The starting design is a 63-residue minibinder whose two helices lie across a loop-rich surface of a bacterial dTDP-4-dehydrorhamnose 3,5-epimerase.

Target sequence: MSFTFTPYGGIDGLLLVEGPAFPDERGSFMESFRADEWSAAGLPTLVQDNLSRSHRGALRGLHFQKSPRAIGKLVRCARGRIFDAAVDLRRGSPTYLKWASIELDDRGNRMFWIPAGFAHGFLALSPEADVFYKVTGHWSPGVDAGVRWNDPDIGVRWPDLGAPPILSAKDAALPALADCGADVPF

Starting binder: NFELTEADFEGLSPEERMILILQRMILMLYREAFKAGRTLTPEEKARLRALNRMIQELQDAMQ

Co-folded model of the target and the binder:
């Protein structure tokens, strides 16, 4: 297989996904996704692609969708550099509330697989950052949820960029974990 | 605890109930490998593939 799928962050289900890249004097060509290799790895079908564009210091998250409609995400940075974070919200998981992070950039063919049951967020580290991600389910009204980016019980260590992160009004108002109650995905 | 109760099923359609069960089976698969200090075996990866396929089929049927 030309793609590799490596357990990541000490949290079962998270994968570092690396695809082939072919650099030359013009730049590089990359295979960004192969459905046959994805399926052979046992991973769920990806059905929707999303693109976001962010300025340095923008923080989006921490987002999840409620069970049973929770989704997985395959995340890449198509332009720039991001700090990408995943938080294990699977009740009964031995790593419940543990988190892992990875820096993704536009020079490597590296992606972060975040299965259903995790909250996801990212911080844009470059002046511009394009995040392209594939998801296992179509967006549905009423199933989106989130937990505060700086929740003290989770404790994600976001890079300090010398200013507070820029959040949407919605993300700034997300509840602390203690206030999420039955909205946690599992 | 990861065990499903009657309250967890309340308000769910038959398809949604099955998806919840399948998602818990996936979690159990990972939990067993974690307790053993190992990654998934080829047999466990095949089971994961089958579970994910079943979830996808149920999600498609809910359209």
């Amino acid at each position: 297989m030309s793609f590799t799928f490596t357990p990541y962050g000490g949290i079962d289900g998270l994968l570092l996904v690396e695809g082939p890249a072919f650099p030359d004097e013009r730049g590089s060509f990359m295979e960004s996704f192969r459905a046959d290799e994805w399926s052979a790895a046992g991973l769920p079908t990806l059905v929707q692609d999303n693109l976001s564009r962010s300025h340095r210091g923008a923080l989006r998250g921490l987002h999840f969708q409620k069970s049973p409609r929770a989704i997985g995400k395959l995340v890449r940075c198509a332009r720039g550099r991001i700090f990408d974070a995943a938080v294990d919200l699977r009740r009964g998981s031995p790593t419940y509330l543990k988190w892992a992070s990875i820096e993704l950039d536009d020079r490597g063919n590296r992606m972060f697989w975040i299965p259903a049951g995790f909250a996801h967020g990212f911080l844009a580290l470059s002046p511009e950052a394009d995040v392209f991600y594939k998801v296992t389910g179509h967006w549905s009204p009423g199933v989106d949820a989130g937990v505060r980016w700086n929740d003290p019980d989770i404790g994600v260590r976001w890079p300090d960029l010398g200013a507070p992160p820029i959040l949407s009004a919605k993300d700034a108002a997300l509840p602390a974990l203690a206030d999420c109650g039955a909205d946690v995905p599992f | 605890n990861f065990e499903l109760t009657e309250a967890d099923f309340e308000g769910l359609s038959p398809e949604e109930r099955m998806i919840l069960i399948l998602q818990r089976m996936i979690l159990m698969l990972y939990r067993e490998a974690f307790k053993a200090g190992r990654t998934l075996t080829p047999e466990e990866k095949a089971r994961l593939r089958a579970l994910n396929r079943m979830i996808q089929e149920l999600q498609d049927a809910m359209q």

Binder helix 1 runs from target Pro68, past Phe186 and the Arg90 to Pro94 loop, to Asp12. Helix 2 uses Arg49 and Asn52 to hydrogen-bond to the target backbone at Ser39, Ala40 and Gly42, while the binder's N-terminal loop reaches target Arg91 and Gly92. The structures and the changes in binding described here are all computed, not measured. Each trial modifies the best design so far, the current lead, and is compared with it.

Trial 1 is T39Q, at a binder loop threonine that only grazes target Pro7. The variant ranks worse. Its complex cannot be modelled with confidence, and so faint an original contact does not explain the drop.

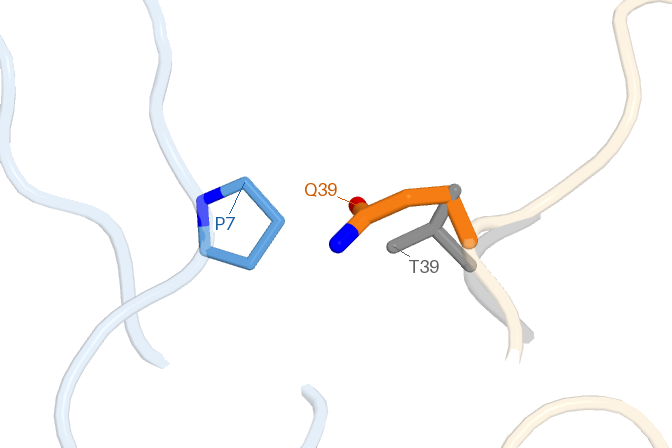
T39Q near target Pro7, with the variant laid onto the earlier design's pose; in close-ups the old side chain is gray, the new one orange and target residues blue. Here and below, any dashes link polar atoms that lie close in one sampled model; some don't hold up in repeat predictions, and the text doesn't count them.

Trial 2, Y30F, removes the hydroxyl from a helix 1 tyrosine resting against target Asp12 and Gly13. This is predicted to weaken binding. No reliable pose emerges, but a wholly nonpolar ring may be a poor neighbour for the aspartate.

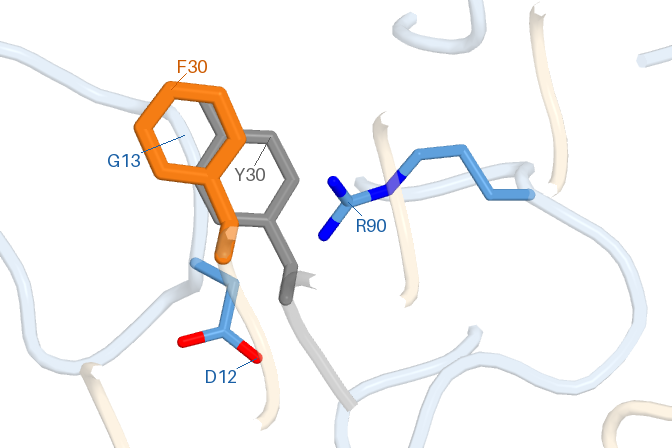
Y30F with target Asp12, Gly13 and Arg90.

In trial 3, D8Y replaces the binder loop aspartate that forms a salt bridge with target Arg91. The design ranks worse, and its placement is uncertain. Tyrosine has no negative charge to offer the arginine, so loss of the ion pair is the likely cause.

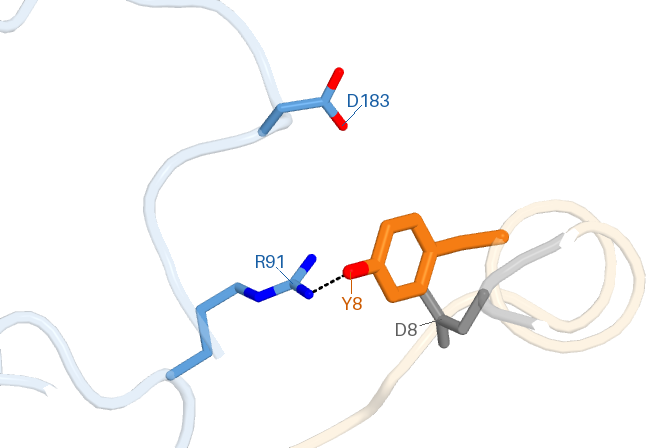
D8Y with target Arg91 and Asp183.

Trial 4 is R24A. Arg24, on helix 1, hydrogen-bonds to the backbone of target Arg91 and leans on Phe186, though it also sits near Arg91's positive charge. The substitution is predicted to weaken binding. There is no dependable model to inspect, but the hydrogen bond and packing may be worth more than the repulsion costs.

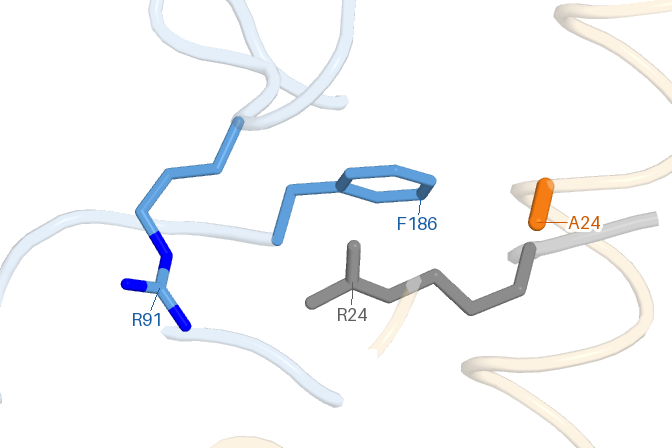
R24A with target Arg91 and Phe186.

L12F, in trial 5, enlarges a binder loop leucine that brushes target Pro68. The ranking is essentially unchanged, and the substitution is not kept. Phe12 only skims target Ser67, and although binder Leu20 gains contact with target Phe186, the ring itself seems to find little to cover.

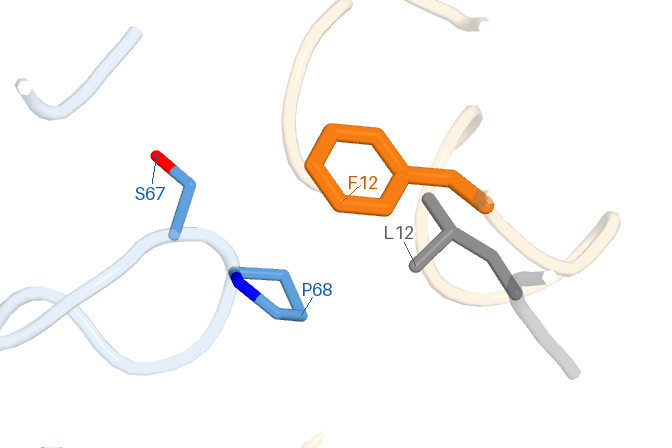
L12F beside target Ser67 and Pro68.

Trial 6, R24D, reverses the charge of the binder arginine that contacts target Phe186 and the Arg91 backbone. It ranks far worse and yields no trustworthy pose. Aspartate might in principle attract Arg91, but it is short and cannot donate the hydrogen bond. Taken with R24A, this suggests that reach and hydrogen bonding matter more here than matching charges.

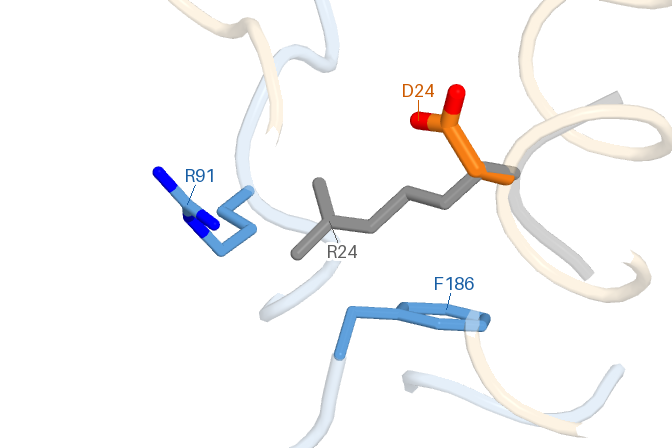
R24D with target Arg91 and Phe186.

Trial 7 makes Y30H at the binder tyrosine lying against target Asp12 and Gly13. The design ranks far better and becomes the current lead. His30 makes only light contact with Asp12, while binder Arg49 gains packing against target Ser39. A smaller, polar ring may suit the aspartate's surroundings, which would also fit Y30F, but the contacts do not explain the size of the gain.

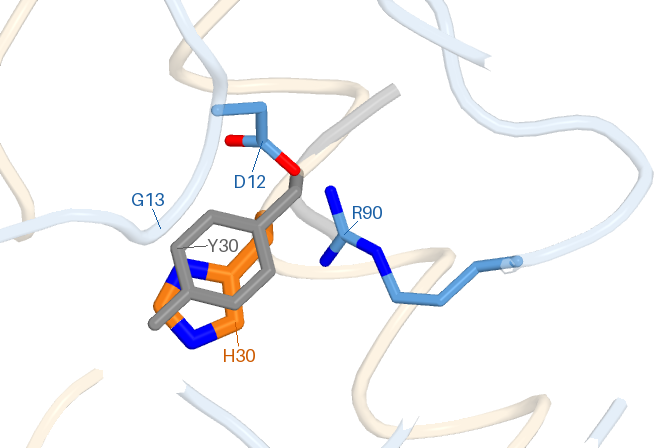
Y30H with target Asp12, Gly13 and Arg90.

Trial 8 applies T39Q to this lead, where binder Thr39 still grazes target Pro7. This time it is predicted to strengthen binding, and it is carried forward. Gln39 has no lasting target contact, but binder Leu27 now meets target Phe186, so the benefit is probably indirect. The same substitution can evidently rank differently in different backgrounds.

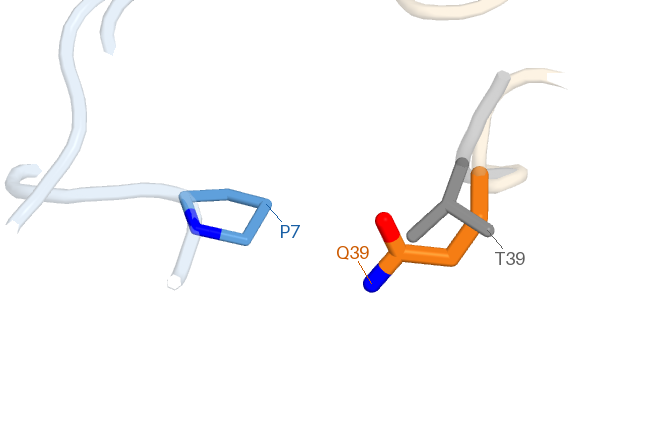
T39Q near target Pro7.

In trial 9, L20W replaces a helix 1 leucine in marginal contact with target Ser67, Pro68 and Phe186. The result ranks far worse. Trp20 does settle against Ser67 and Phe186, so the contacts alone do not account for this. Its bulk may keep the rest of the helix from seating well.

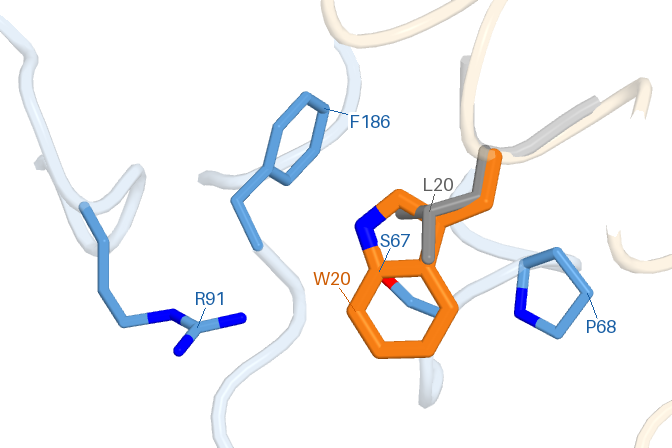
L20W among target Ser67, Pro68, Arg91 and Phe186.

Trial 10, Q59E, puts a charge on a helix 2 residue that just reaches target Thr136. It is predicted to weaken binding greatly. Glu59 makes only glancing contact with target Arg69 and Thr136, and binder Glu16 loses the salt bridge to Arg69 that it has in the current lead. The new carboxylate may disturb that pairing without replacing it.

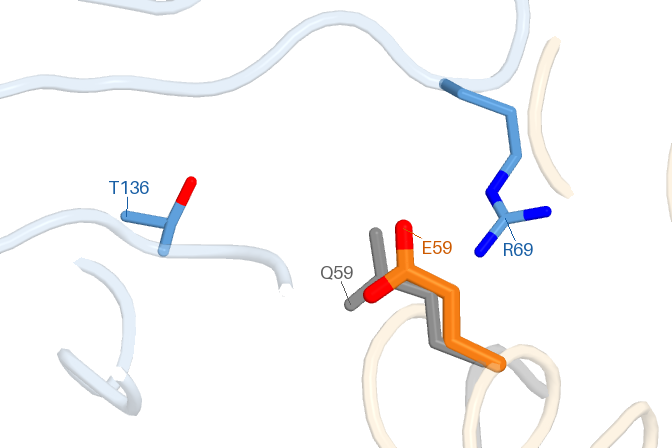
Q59E with target Arg69 and Thr136.

Trial 11 combines I19F+R49L+Q56L. Binder Ile19 rests on target Pro68, Arg49 contacts target Ser39 and hydrogen-bonds to the Ala40 backbone, and Gln56 skims target Thr45, Val47 and Thr136. The combination ranks far worse, with no well-defined complex. Crowding at Pro68 or loss of the arginine's hydrogen bond could contribute, but no single substitution can be blamed.

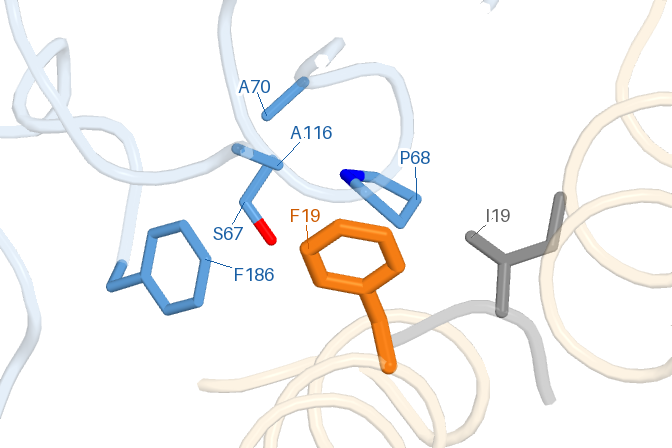
I19F with target Ser67, Pro68, Ala70, Ala116 and Phe186.

R31A, in trial 12, shortens a helix 1 arginine that hydrogen-bonds to the backbone of target Gly92 and lies against Pro94. It ranks better and joins the current lead. Ala31 keeps the Pro94 contact, and binder Lys35 now reaches that proline too. A small side chain may let the helix fit over the proline well enough to repay the lost hydrogen bond.

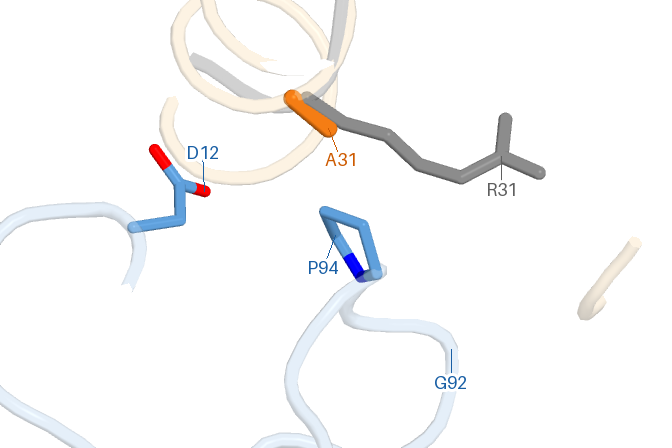
R31A with target Asp12, Gly92 and Pro94.

Trial 13 is E16M+Q23F+A31N, all on helix 1. Glu16 contacts target Pro68 and pairs with Arg69. Binder Gln23 hydrogen-bonds to the target backbone at Pro68 and Ala70 and touches Phe186, while binder Ala31 sits on target Pro94. Together the substitutions are predicted to weaken binding sharply. The pose is unresolved. Removing a salt bridge and hydrogen bonds while adding bulk is a plausible cause, though the effects cannot be separated.

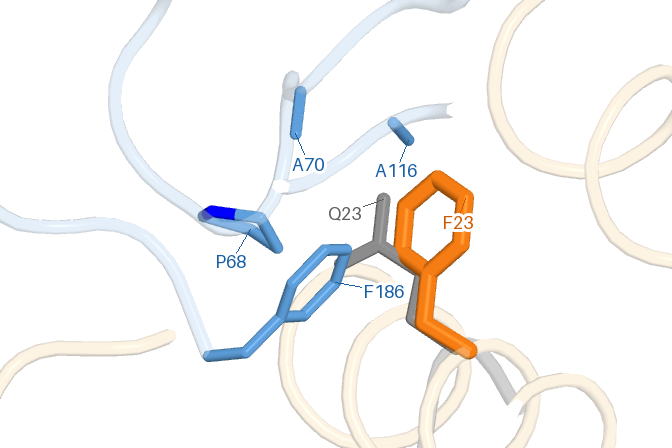
Q23F with target Pro68, Ala70, Ala116 and Phe186.

Trial 14 makes Q23D alone, at the binder glutamine that contacts target Phe186 and the Pro68 and Ala70 backbone. This variant ranks worse. Asp23 retains the Phe186 contact but not the hydrogen bonds, probably because it is shorter and has no donor for backbone carbonyls.

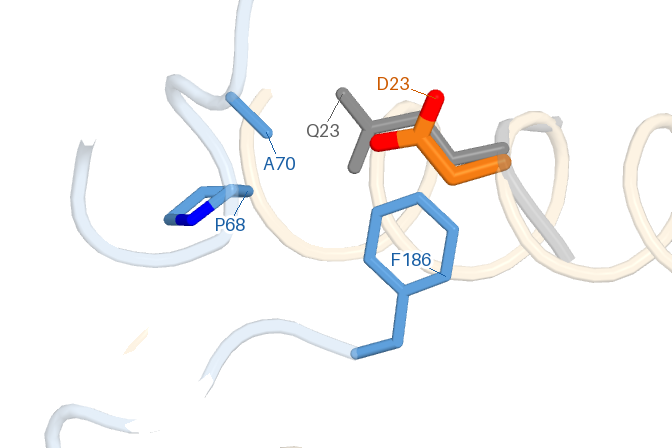
Q23D with target Pro68, Ala70 and Phe186.

In trial 15, F34S removes a helix 1 ring nestled among target Gly10, Ile11, Asp12, Pro94 and Thr95. Predicted binding weakens greatly. Ser34 hydrogen-bonds to Asp12, and binder His30 gains packing there, but the binder loses Phe2's contact with target Arg91, Gln23's hydrogen bond to target Pro68 and Ala31's contact with target Pro94. Binder Arg24 also comes near the like charge of Arg91. The ring seems to help position the whole binder.

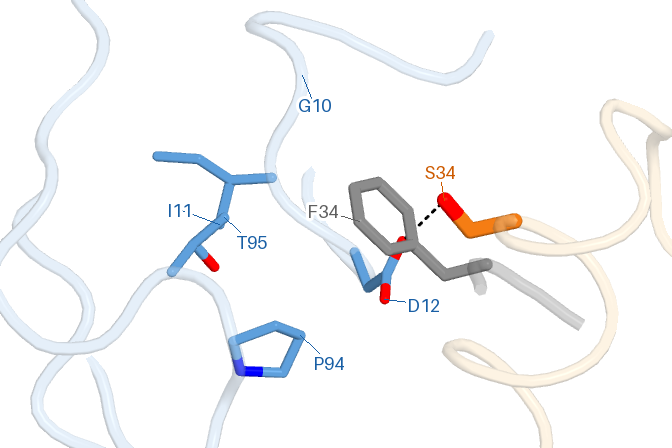
F34S among target Gly10, Ile11, Asp12, Pro94 and Thr95.

Trial 16 combines N1S+Q23H+L27N. Binder Asn1 has no consistent partner, Gln23 contacts target Phe186 and the Pro68 and Ala70 backbone, and Leu27 lies against target Arg90, Ser93 and Phe186. The set ranks better, and all three enter the current lead.

Ser1 forms a backbone-to-backbone hydrogen bond with target Gly92, His23 only brushes target Pro68, Ala70 and Ala116, and Asn27 hydrogen-bonds to target Arg90 and the Phe186 backbone. Binder Phe2 trades target Arg91 for Ser93, while binder Asp8 and Leu12 gain contact with target Pro185 and Val184, respectively. The new interactions may outweigh the lost glutamine hydrogen bonds, but the credit belongs to the set.

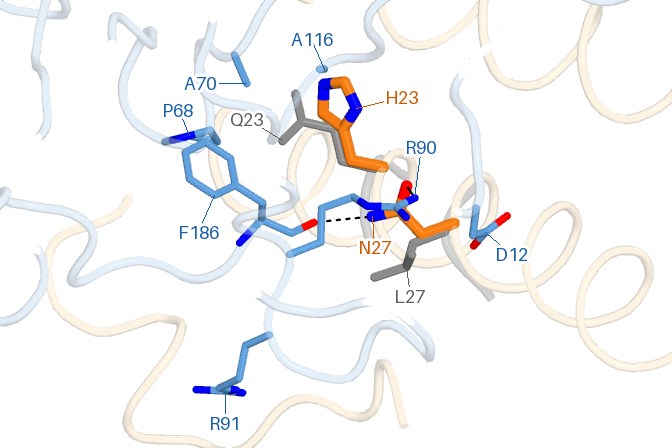
L27N and Q23H with target Asp12, Pro68, Ala70, Arg90, Arg91, Ala116 and Phe186.

Trial 17, F34L, puts an aliphatic side chain in place of the binder ring spanning target Gly10, Ile11, Asp12, Pro94 and Thr95. It ranks far worse, and the binder cannot be placed reliably. Hydrophobicity alone appears insufficient, perhaps because leucine lacks the ring's broad, flat face.

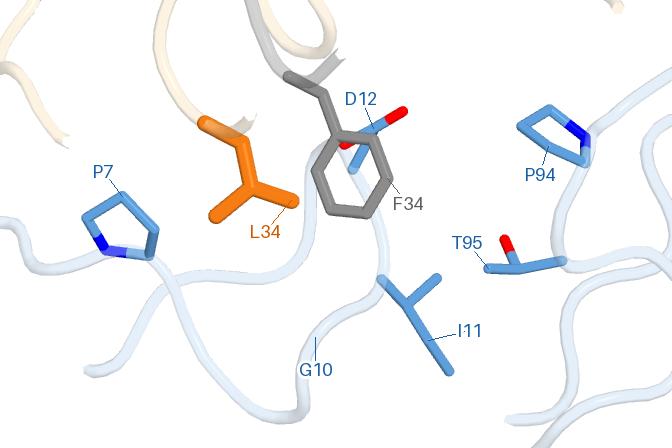
F34L with target Pro7, Gly10, Ile11, Asp12, Pro94 and Thr95.

Trial 18 is F34E, replacing the same ring between those two target loops. It is predicted to weaken binding by a wide margin. No convincing complex results, but glutamate would presumably give up the ring's packing while bringing a negative charge near target Asp12.

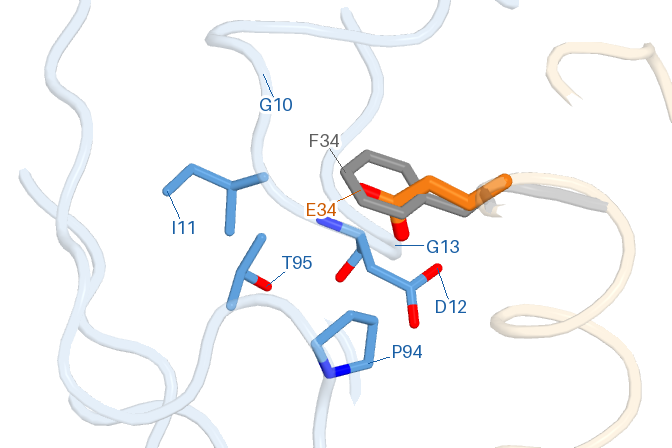
F34E laid onto the earlier design's pose, with target Gly10, Ile11, Asp12, Gly13, Pro94 and Thr95.

The best design overall is the one from trial 16, carrying N1S+Q23H+L27N+Y30H+R31A+T39Q. It ranks far better than the start, and its interface is modelled with confidence.

Final binder: SFELTEADFEGLSPEERMILILHRMINMLHAEAFKAGRQLTPEEKARLRALNRMIQELQDAMQ

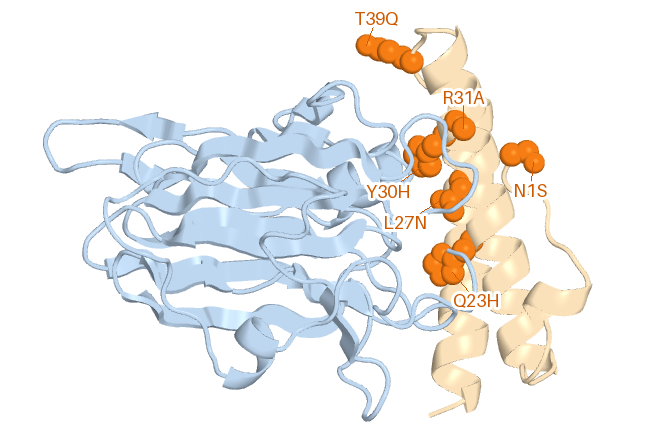
The whole final complex, with the target pale blue, the binder pale orange and side chains that differ from the start as orange spheres.

Against this target, the predictions favor phenylalanine at binder position 34, bridging the loops around target Asp12 and Pro94. They favor arginine at 24, reaching target Phe186 and the Arg91 backbone, and aspartate at 8 to pair with Arg91. Histidine is preferred to tyrosine or phenylalanine at 30, and alanine to arginine at 31, over target Pro94. A hydrogen-bonding asparagine at 27 is supported only together with Ser1 and His23, and glutamine at 39 helps only once His30 is present.

In the final model, binder Leu12, Glu16 and Ile19 also cover target Pro68, while binder Arg49 and Asn52 hydrogen-bond to the target backbone at Ser39, Ala40 and Gly42. Of these, only Leu12 is tested alone, and phenylalanine does about as well there.

The predictions argue against serine, leucine or glutamate at binder position 34, tryptophan at 20, and acidic residues at 23, 24 or 59, even where a target arginine lies nearby. On this loop-rich surface, they favor one well-placed aromatic anchor, modest side chains beside it, and polar groups that can reach the target's exposed backbone.